# Reading a minibinder's interface with a DUF7668 domain

A methionine sits on a helix of the target, a DUF7668 domain-containing protein, with two arginines earlier along that helix and a proline-containing loop nearby. A 75-residue minibinder is modelled against this surface. Every structure and every effect on binding described here comes from computation, with nothing measured.

Target sequence: MLTTDVETTIRRIIVAVSMGDYRSAFAEVGQSRCSAEDLSRAISDYGRAFSAPPFDDWDVVAVGNEVGREWSVRAPLWSQSEGGRSDLELRLTVVEVDGATSIELDDILVA

Starting binder: QPPWEDRPDVEVLYYRRVDAAEAARRAAAAGALVATEEEFEALLDEEPDEIPDGMLVLVEDEDGDWYLAVFEPRR

Co-folded model of the target and the binder:
Amino acid sequence: MLTTDVETTIRRIIVAVSMGDYRSAFAEVGQSRCSAEDLSRAISDYGRAFSAPPFDDWDVVAVGNEVGREWSVRAPLWSQSEGGRSDLELRLTVVEVDGATSIELDDILVA
Amino acid sequence: QPPWEDRPDVEVLYYRRVDAAEAARRAAAAGALVATEEEFEALLDEEPDEIPDGMLVLVEDEDGDWYLAVFEPRR
């Protein structure tokens, strides 16, 4: 189960990406497999304006890990022009080892 | 540092200075709350339930600068 602090951090990442502020999003992660250019291209290609999500709408899957705990997170972006939830989602990995948590931004894609 | 970061009742999820052109675009797009700092603080103190979770807030400070913000209640 994700902690409240991690959930708040994930919300901050989603909001920053939705606002096109990729620097702020990268400041919240331990590492990213995506560049700002990757995020900008995916969002531009999608062709919709995004807003802050009104509530958490994530798929969270716990992954087995003998060293610690790991979660795969799929977080859709929200666009009022599509009536709310979009098909464009962020994919994050959360890893907890010895009480230390890190978040990796893995991808942005149409689900 | 955002002026509301230390409030015990809200969490600042996002806060950025915006120019007048971006402020106008955000205000014209539905769903943004437009307020001065004083108006927004009064709203937080008196009618916090009128601010939906995830609401975009455009805040004008006393110098006339605009900020885009997103808040949620601390739970």
């Amino acid at each position: 189960m994700l902690t409240t602090d991690v959930e708040t951090t994930i919300r901050r990442i989603i909001v920053a990406v939705s606002m096109g502020d990729y620097r702020s999003a990268f400041a919240e992660v331990g590492q990213s497999r995506c560049s700002a250019e990757d995020l900008s291209r995916a969002i531009s290609d999608y062709g919709r304006a995004f807003s802050a999500p009104p509530f958490d709408d994530w798929d969270v899957v716990a992954v087995g890990n003998e060293v610690g705990r790991e979660w795969s997170v799929r977080a859709p972006l929200w666009s009022q022009s599509e009536g709310g939830r979009s098909d464009l989602e962020l994919r994050l990995t959360v890893v907890e080892v010895d009480g230390a948590t890190s978040i990796e931004l893995d991808d942005i894609l149409v689900a | 540092q955002p002026p509301w970061e230390d409030r015990p009742d809200v969490e600042v999820l996002y806060y950025r200075r915006v120019d007048a052109a971006e402020a106008a675009r955000r205000a014209a797009a539905a769903g943004a709350l437009v307020a001065t700092e004083e108006e927004f603080e009064a709203l937080l103190d008196e009618e916090p339930d009128e601010i939906p979770d995830g609401m975009l807030v455009l805040v004008e400070d006393e110098d006339g600068d605009w900020y885009l913000a997103v808040f949620e209640p601390r739970r």

At the start, the binder's first strand lies against the target helix. Binder Glu11 forms a salt bridge with target Arg12, binder Leu13 rests on target Arg11 and Arg12, and binder Tyr14 reaches the methionine, target Met19. Each trial mutates the working design, meaning the best so far, and is compared with it.

## The strands facing the target helix

Trial 1. If the binder carried E11R+R16E+A30E, would its predicted binding get stronger?

Result: No, it is predicted to weaken greatly. The variant cannot be placed reliably on the target. Reversing the charge of binder Glu11 plausibly turns attraction to target Arg12 into repulsion, though the other two mutations may contribute.

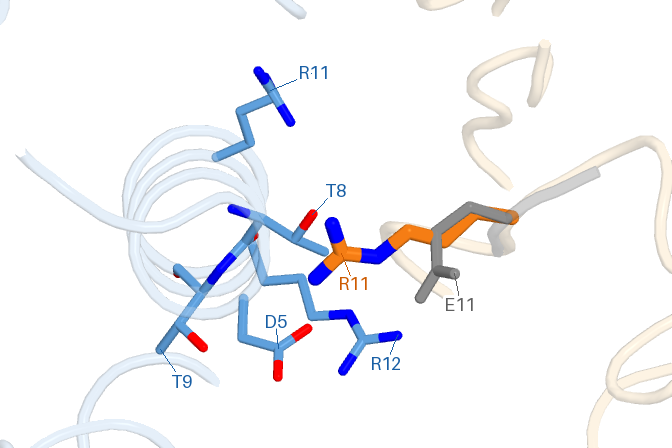
E11R overlaid on the earlier pose near target Thr8, Arg11 and Arg12, with the old side chain gray, the new one orange and target residues blue. Throughout, dashed lines are the polar contacts of just the one model drawn; the text follows the consensus of the predictions, so the two can differ.

Trial 2. Which tag fits L13E+Y14V+A30Q: better, worse or tie?

Result: Worse, by a wide computed margin. No dependable pose emerges. Binder Leu13 gives way to a charge, and valine lacks the ring and hydroxyl with which binder Tyr14 covers target Val15, Ala16 and Met19 and hydrogen-bonds to Asp21. Either loss could matter.

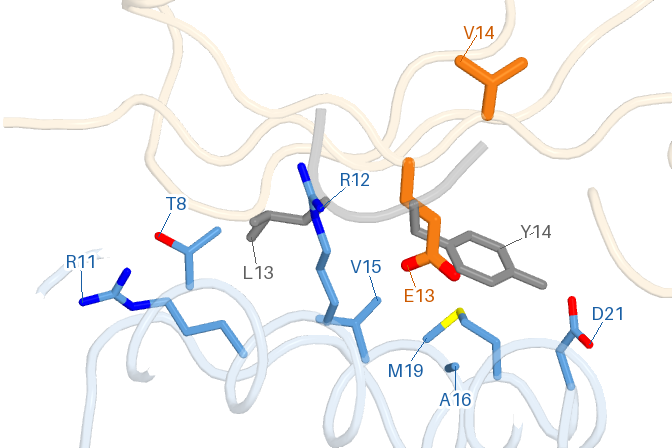
L13E+Y14V overlaid on the earlier pose beside target Arg11, Arg12, Val15, Met19 and Asp21.

Trial 3. Does the binder bind better in the model with R26E+E72W+P73R?

Result: Yes, predicted binding improves, and all three mutations are kept. Binder position 72 trades its salt bridge with target Arg11 for a broad ring against Arg11, Pro54, Phe55 and Asp56. Binder Glu26 and Arg73 make no lasting contact, so tryptophan is the likeliest contributor, though it is not tested alone.

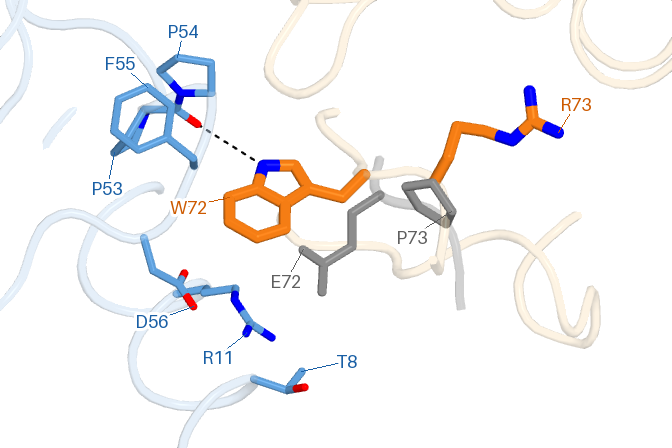
E72W+P73R with target Arg11, Pro54, Phe55 and Asp56.

## The proline loop and its surroundings

Trial 4. Would G54M strengthen predicted binding?

Result: Yes, a large gain is predicted, and the mutation is kept. Glycine only grazes the target loop, whereas methionine lies against target Arg11, Pro53, Pro54 and Phe55. The pose shifts, and the backbones of binder Asp53 and Met54 both hydrogen-bond to that of target Pro54. The flexible, nonpolar side chain probably helps seat this edge of the binder.

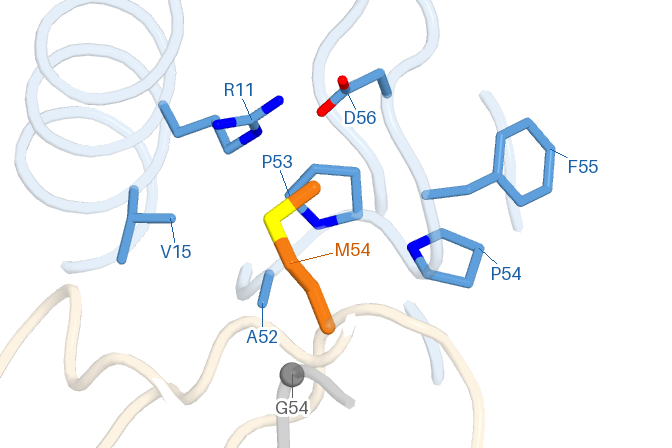
G54M with target Arg11, Pro53, Pro54 and Phe55.

Trial 5. Is E26R+L68I better, worse or a tie?

Result: Better in the prediction, and both mutations carry forward. The restored Arg26, on the binder's helix, just brushes target Met19 and Phe50, while binder position 68 stays marginal to Met19. These faint contacts do not explain the gain.

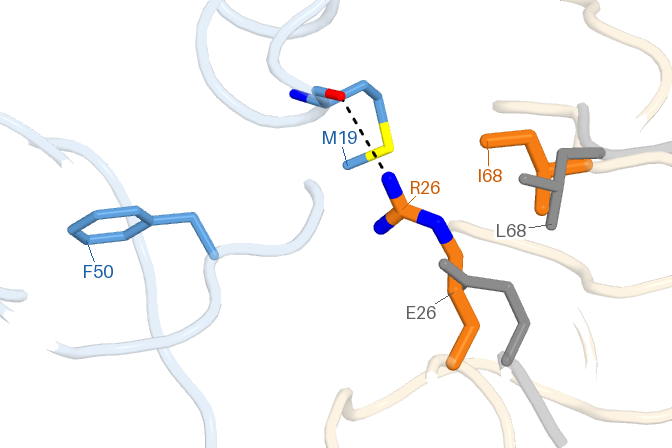
E26R+L68I near target Met19 and Phe50.

Trial 6. Does modelled binding improve with M54G+W72L?

Result: No, it is predicted to be far worse. The binder loses its methionine packing and its backbone bonds to target Pro54, and the smaller leucine reaches target Arg11 but not Asp56. Undoing trial 4 probably accounts for much of the drop.

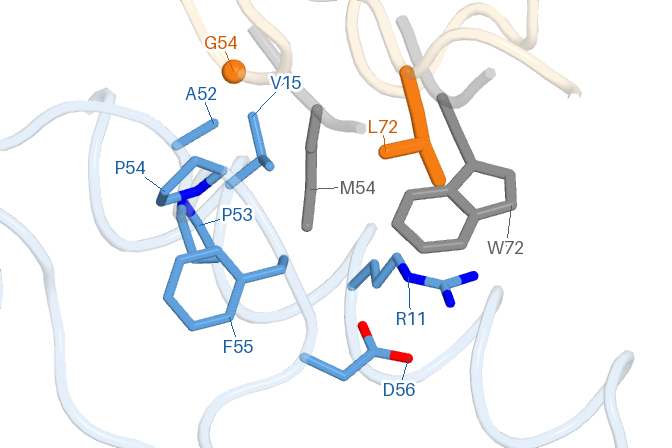
M54G+W72L with target Arg11 and the loop from Ala52 to Asp56.

## The arginine pair and the neighbouring loop

Trial 7. With E11N, would predicted binding get stronger?

Result: No, it is expected to weaken sharply, and no reliable pose is found. Neutral asparagine cannot reproduce the salt bridge from binder Glu11 to target Arg12. Since this mutation stands alone, it suggests that glutamate's charge, its reach or both matter.

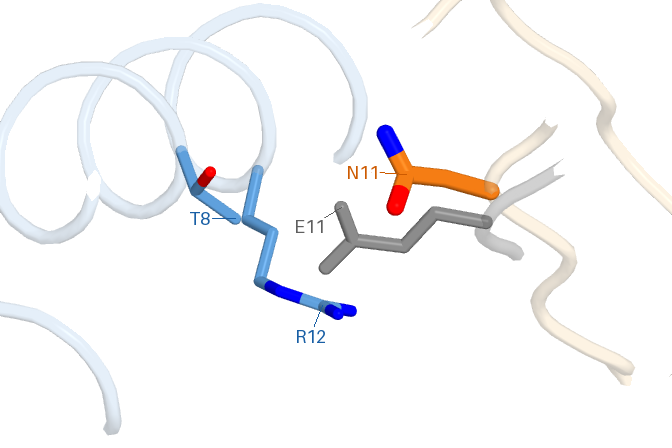
E11N overlaid on the earlier pose beside target Thr8 and Arg12.

Trial 8. How would you tag M54G+L56Y+W72L: better, worse or tie?

Result: Far worse, as computed. Binder Tyr56 touches target Met19 and Ser51 and hydrogen-bonds to the backbone of Phe50. Those contacts apparently cannot offset the losses it shares with trial 6, including the backbone bonds to target Pro54.

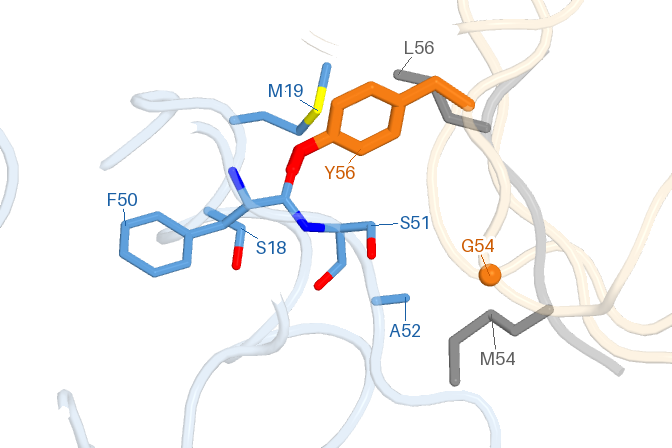
M54G+L56Y near target Met19, Phe50 and Ser51, with the old binder overlaid on the new pose.

Trial 9. Is the binder predicted to bind better with E11N+R16P+L56E?

Result: No, the prediction is much worse, with no trustworthy placement. E11N is already damaging alone. Proline may also disturb the binder's first strand, and binder Glu56 would put a charge beside nonpolar target Met19.

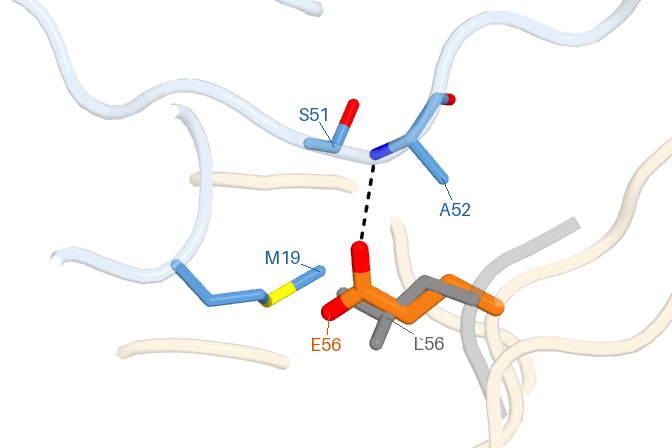
L56E with target Met19, Ser51 and Ala52.

Trial 10. Would E11A+W72A tighten binding in the model?

Result: No, modelled binding falls steeply and the pose becomes uncertain. Alanine can supply neither the salt bridge to target Arg12 nor tryptophan's cover over target Arg11 and Asp56. The two losses cannot be separated here.

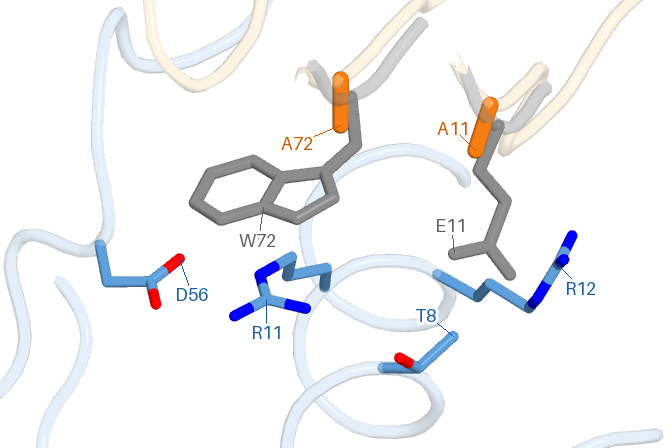
E11A+W72A overlaid on the earlier pose with target Arg11, Arg12 and Asp56.

## Around target Met19

Trial 11. Better, worse or tie for Y14W?

Result: Worse in the model, so tyrosine stays. Tryptophan touches the same target residues, Val15, Ala16, Met19 and Asp21, and keeps a hydrogen bond to Asp21. The contacts leave the decline unexplained.

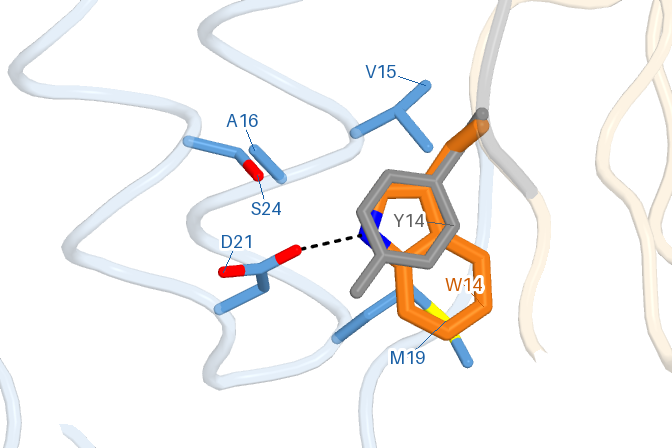
Y14W with target Val15, Ala16, Met19 and Asp21.

Trial 12. Does R26F give better predicted binding?

Result: No, it is computed to be far worse. Phenylalanine does settle against target Met19, but binder Leu13 loses a backbone hydrogen bond to target Arg12, and binder Asp53 loses its hold on target Pro54 and Phe55. A local nonpolar gain may come at the expense of fit elsewhere.

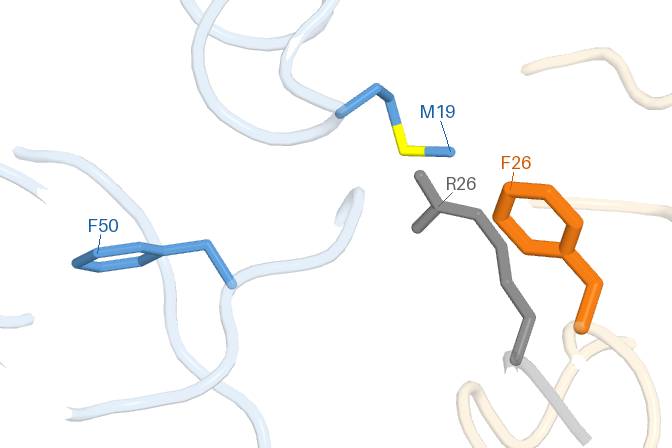
R26F beside target Met19 and Phe50.

Trial 13. If the binder carried L56I+I68L, would predicted binding strengthen?

Result: Yes, it is predicted to strengthen, and the pair joins the working design. Binder Ile56 keeps contact with target Met19 and adds Ser51, while binder Leu68 now rests against that methionine. Only side-chain branching changes, which suggests a closer fit, though neither mutation can take sole credit.

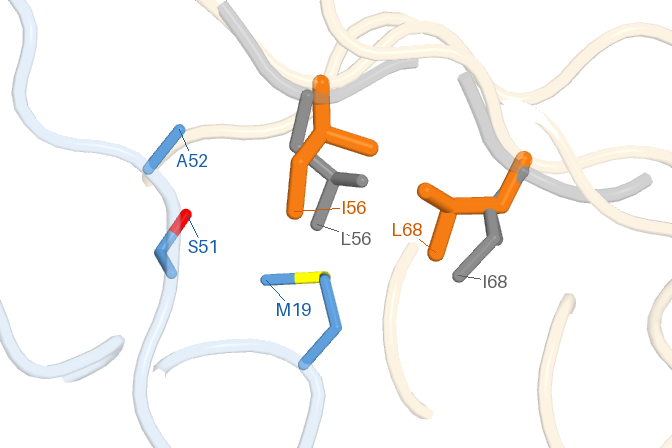
L56I+I68L with target Met19, Ser51 and Ala52.

## The binder's loops and adjoining strands

Trial 14. Which tag suits E11D+R26K+A30L: better, worse or tie?

Result: Worse, with a large predicted loss. Binder Asp11 keeps its charge but loses the bridge to target Arg12, probably because it is shorter. In the working design, binder Arg26 and Ala30 now hydrogen-bond to the backbones of target Phe50 and Gln80, respectively. Both bonds vanish, although binder Leu30 gains contact with target Met19 and Ser51.

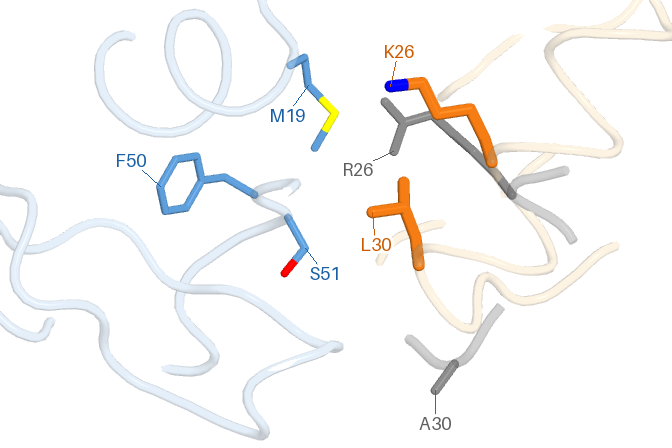
R26K+A30L near target Met19, Phe50 and Ser51, with the old binder overlaid on the new pose.

Trial 15. Does the modelled binder do better with A30P+G31A?

Result: No, it is predicted to do much worse. The backbone bond to target Gln80 disappears, as do those to target Pro54. Proline lacks an amide hydrogen and alanine is less flexible than glycine, so either might reshape this binder loop.

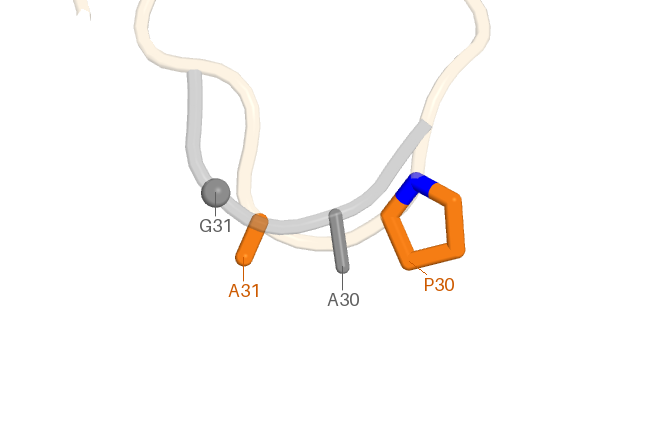
A30P+G31A, with no target residue near enough to be drawn.

Trial 16. Would L13F+A30E+D53E make computed binding stronger?

Result: No, the predicted weakening is severe, and no pose is dependable. The original binder residues all touch the target: Leu13 at the arginine pair, Ala30 at Gln80, and Asp53 at Pro54 and Phe55. Larger replacements may crowd these spots, but none can be singled out.

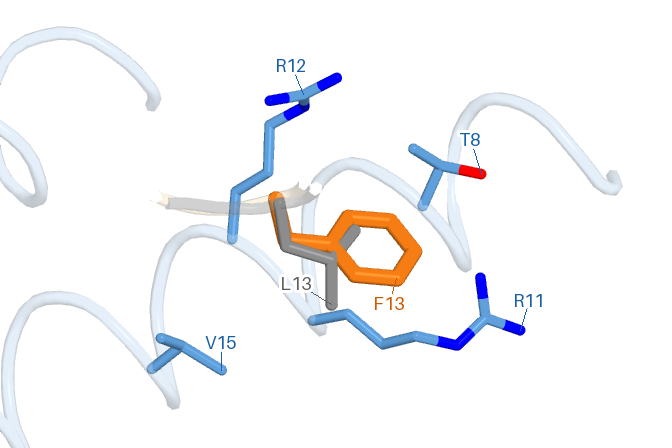
L13F with target Thr8, Arg11, Arg12 and Val15.

Trial 17. Is Y14Q+M54N better, worse or tied?

Result: Far worse by prediction, with no clear placement on the target. Polar amides probably make poor substitutes for binder Tyr14 on the target helix and binder Met54 on the target's proline loop.

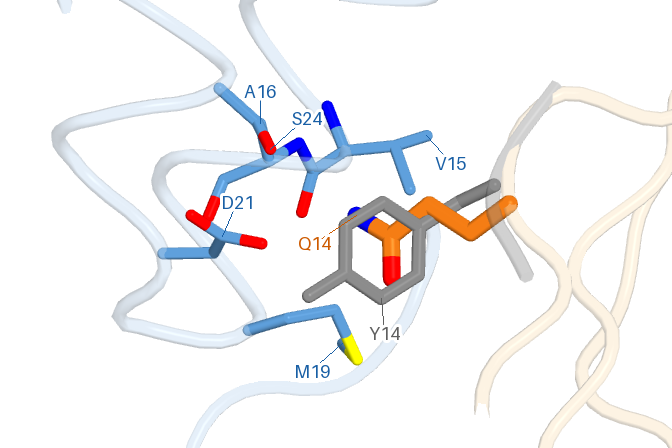
Y14Q overlaid on the earlier pose with target Val15, Ala16, Met19 and Asp21.

## The interface as a whole

The best design is the one from trial 13, predicted to bind far better than the start, with a confidently modelled interface. It carries G54M+L56I+E72W+P73R, as binder positions 26 and 68 have returned to their original residues.

Final binder: QPPWEDRPDVEVLYYRRVDAAEAARRAAAAGALVATEEEFEALLDEEPDEIPDMMIVLVEDEDGDWYLAVFWRRR

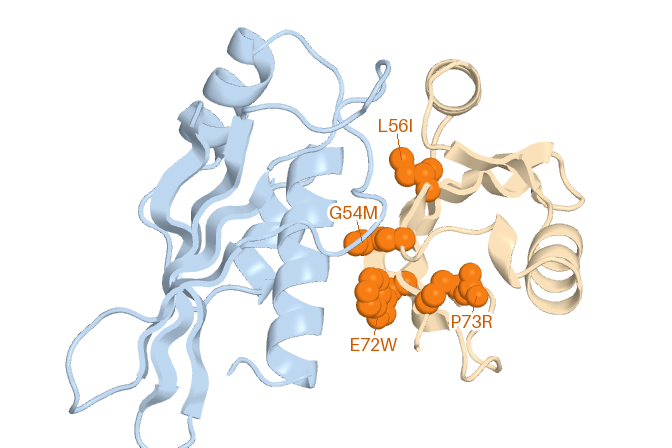
The final complex, with the target pale blue, the binder pale orange and side chains that differ from the start as orange spheres.

Along the target helix, the predictions favor glutamate at binder position 11, long enough to pair with target Arg12, and tyrosine over tryptophan at binder position 14. Binder Leu13 lies against the arginine pair, though it is never tested alone.

At the target's proline loop, they favor methionine at binder position 54, the clearest single gain, which brings both nonpolar packing and backbone hydrogen bonds. Grouped mutations also support binder Trp72 against target Arg11 and Asp56, and binder Ile56 and Leu68 around target Met19. Nearby, the favored design keeps binder Arg26 and the small loop residues Ala30 and Gly31.

The predictions argue against neutralizing binder Glu11 or putting phenylalanine at binder position 26. Less directly, they disfavor shortening Glu11, reversing its charge, stiffening the Ala30 loop and placing polar side chains on the nonpolar patches. They also favor preserving the backbone bonds to target Pro54 over adding bulk beside target Met19.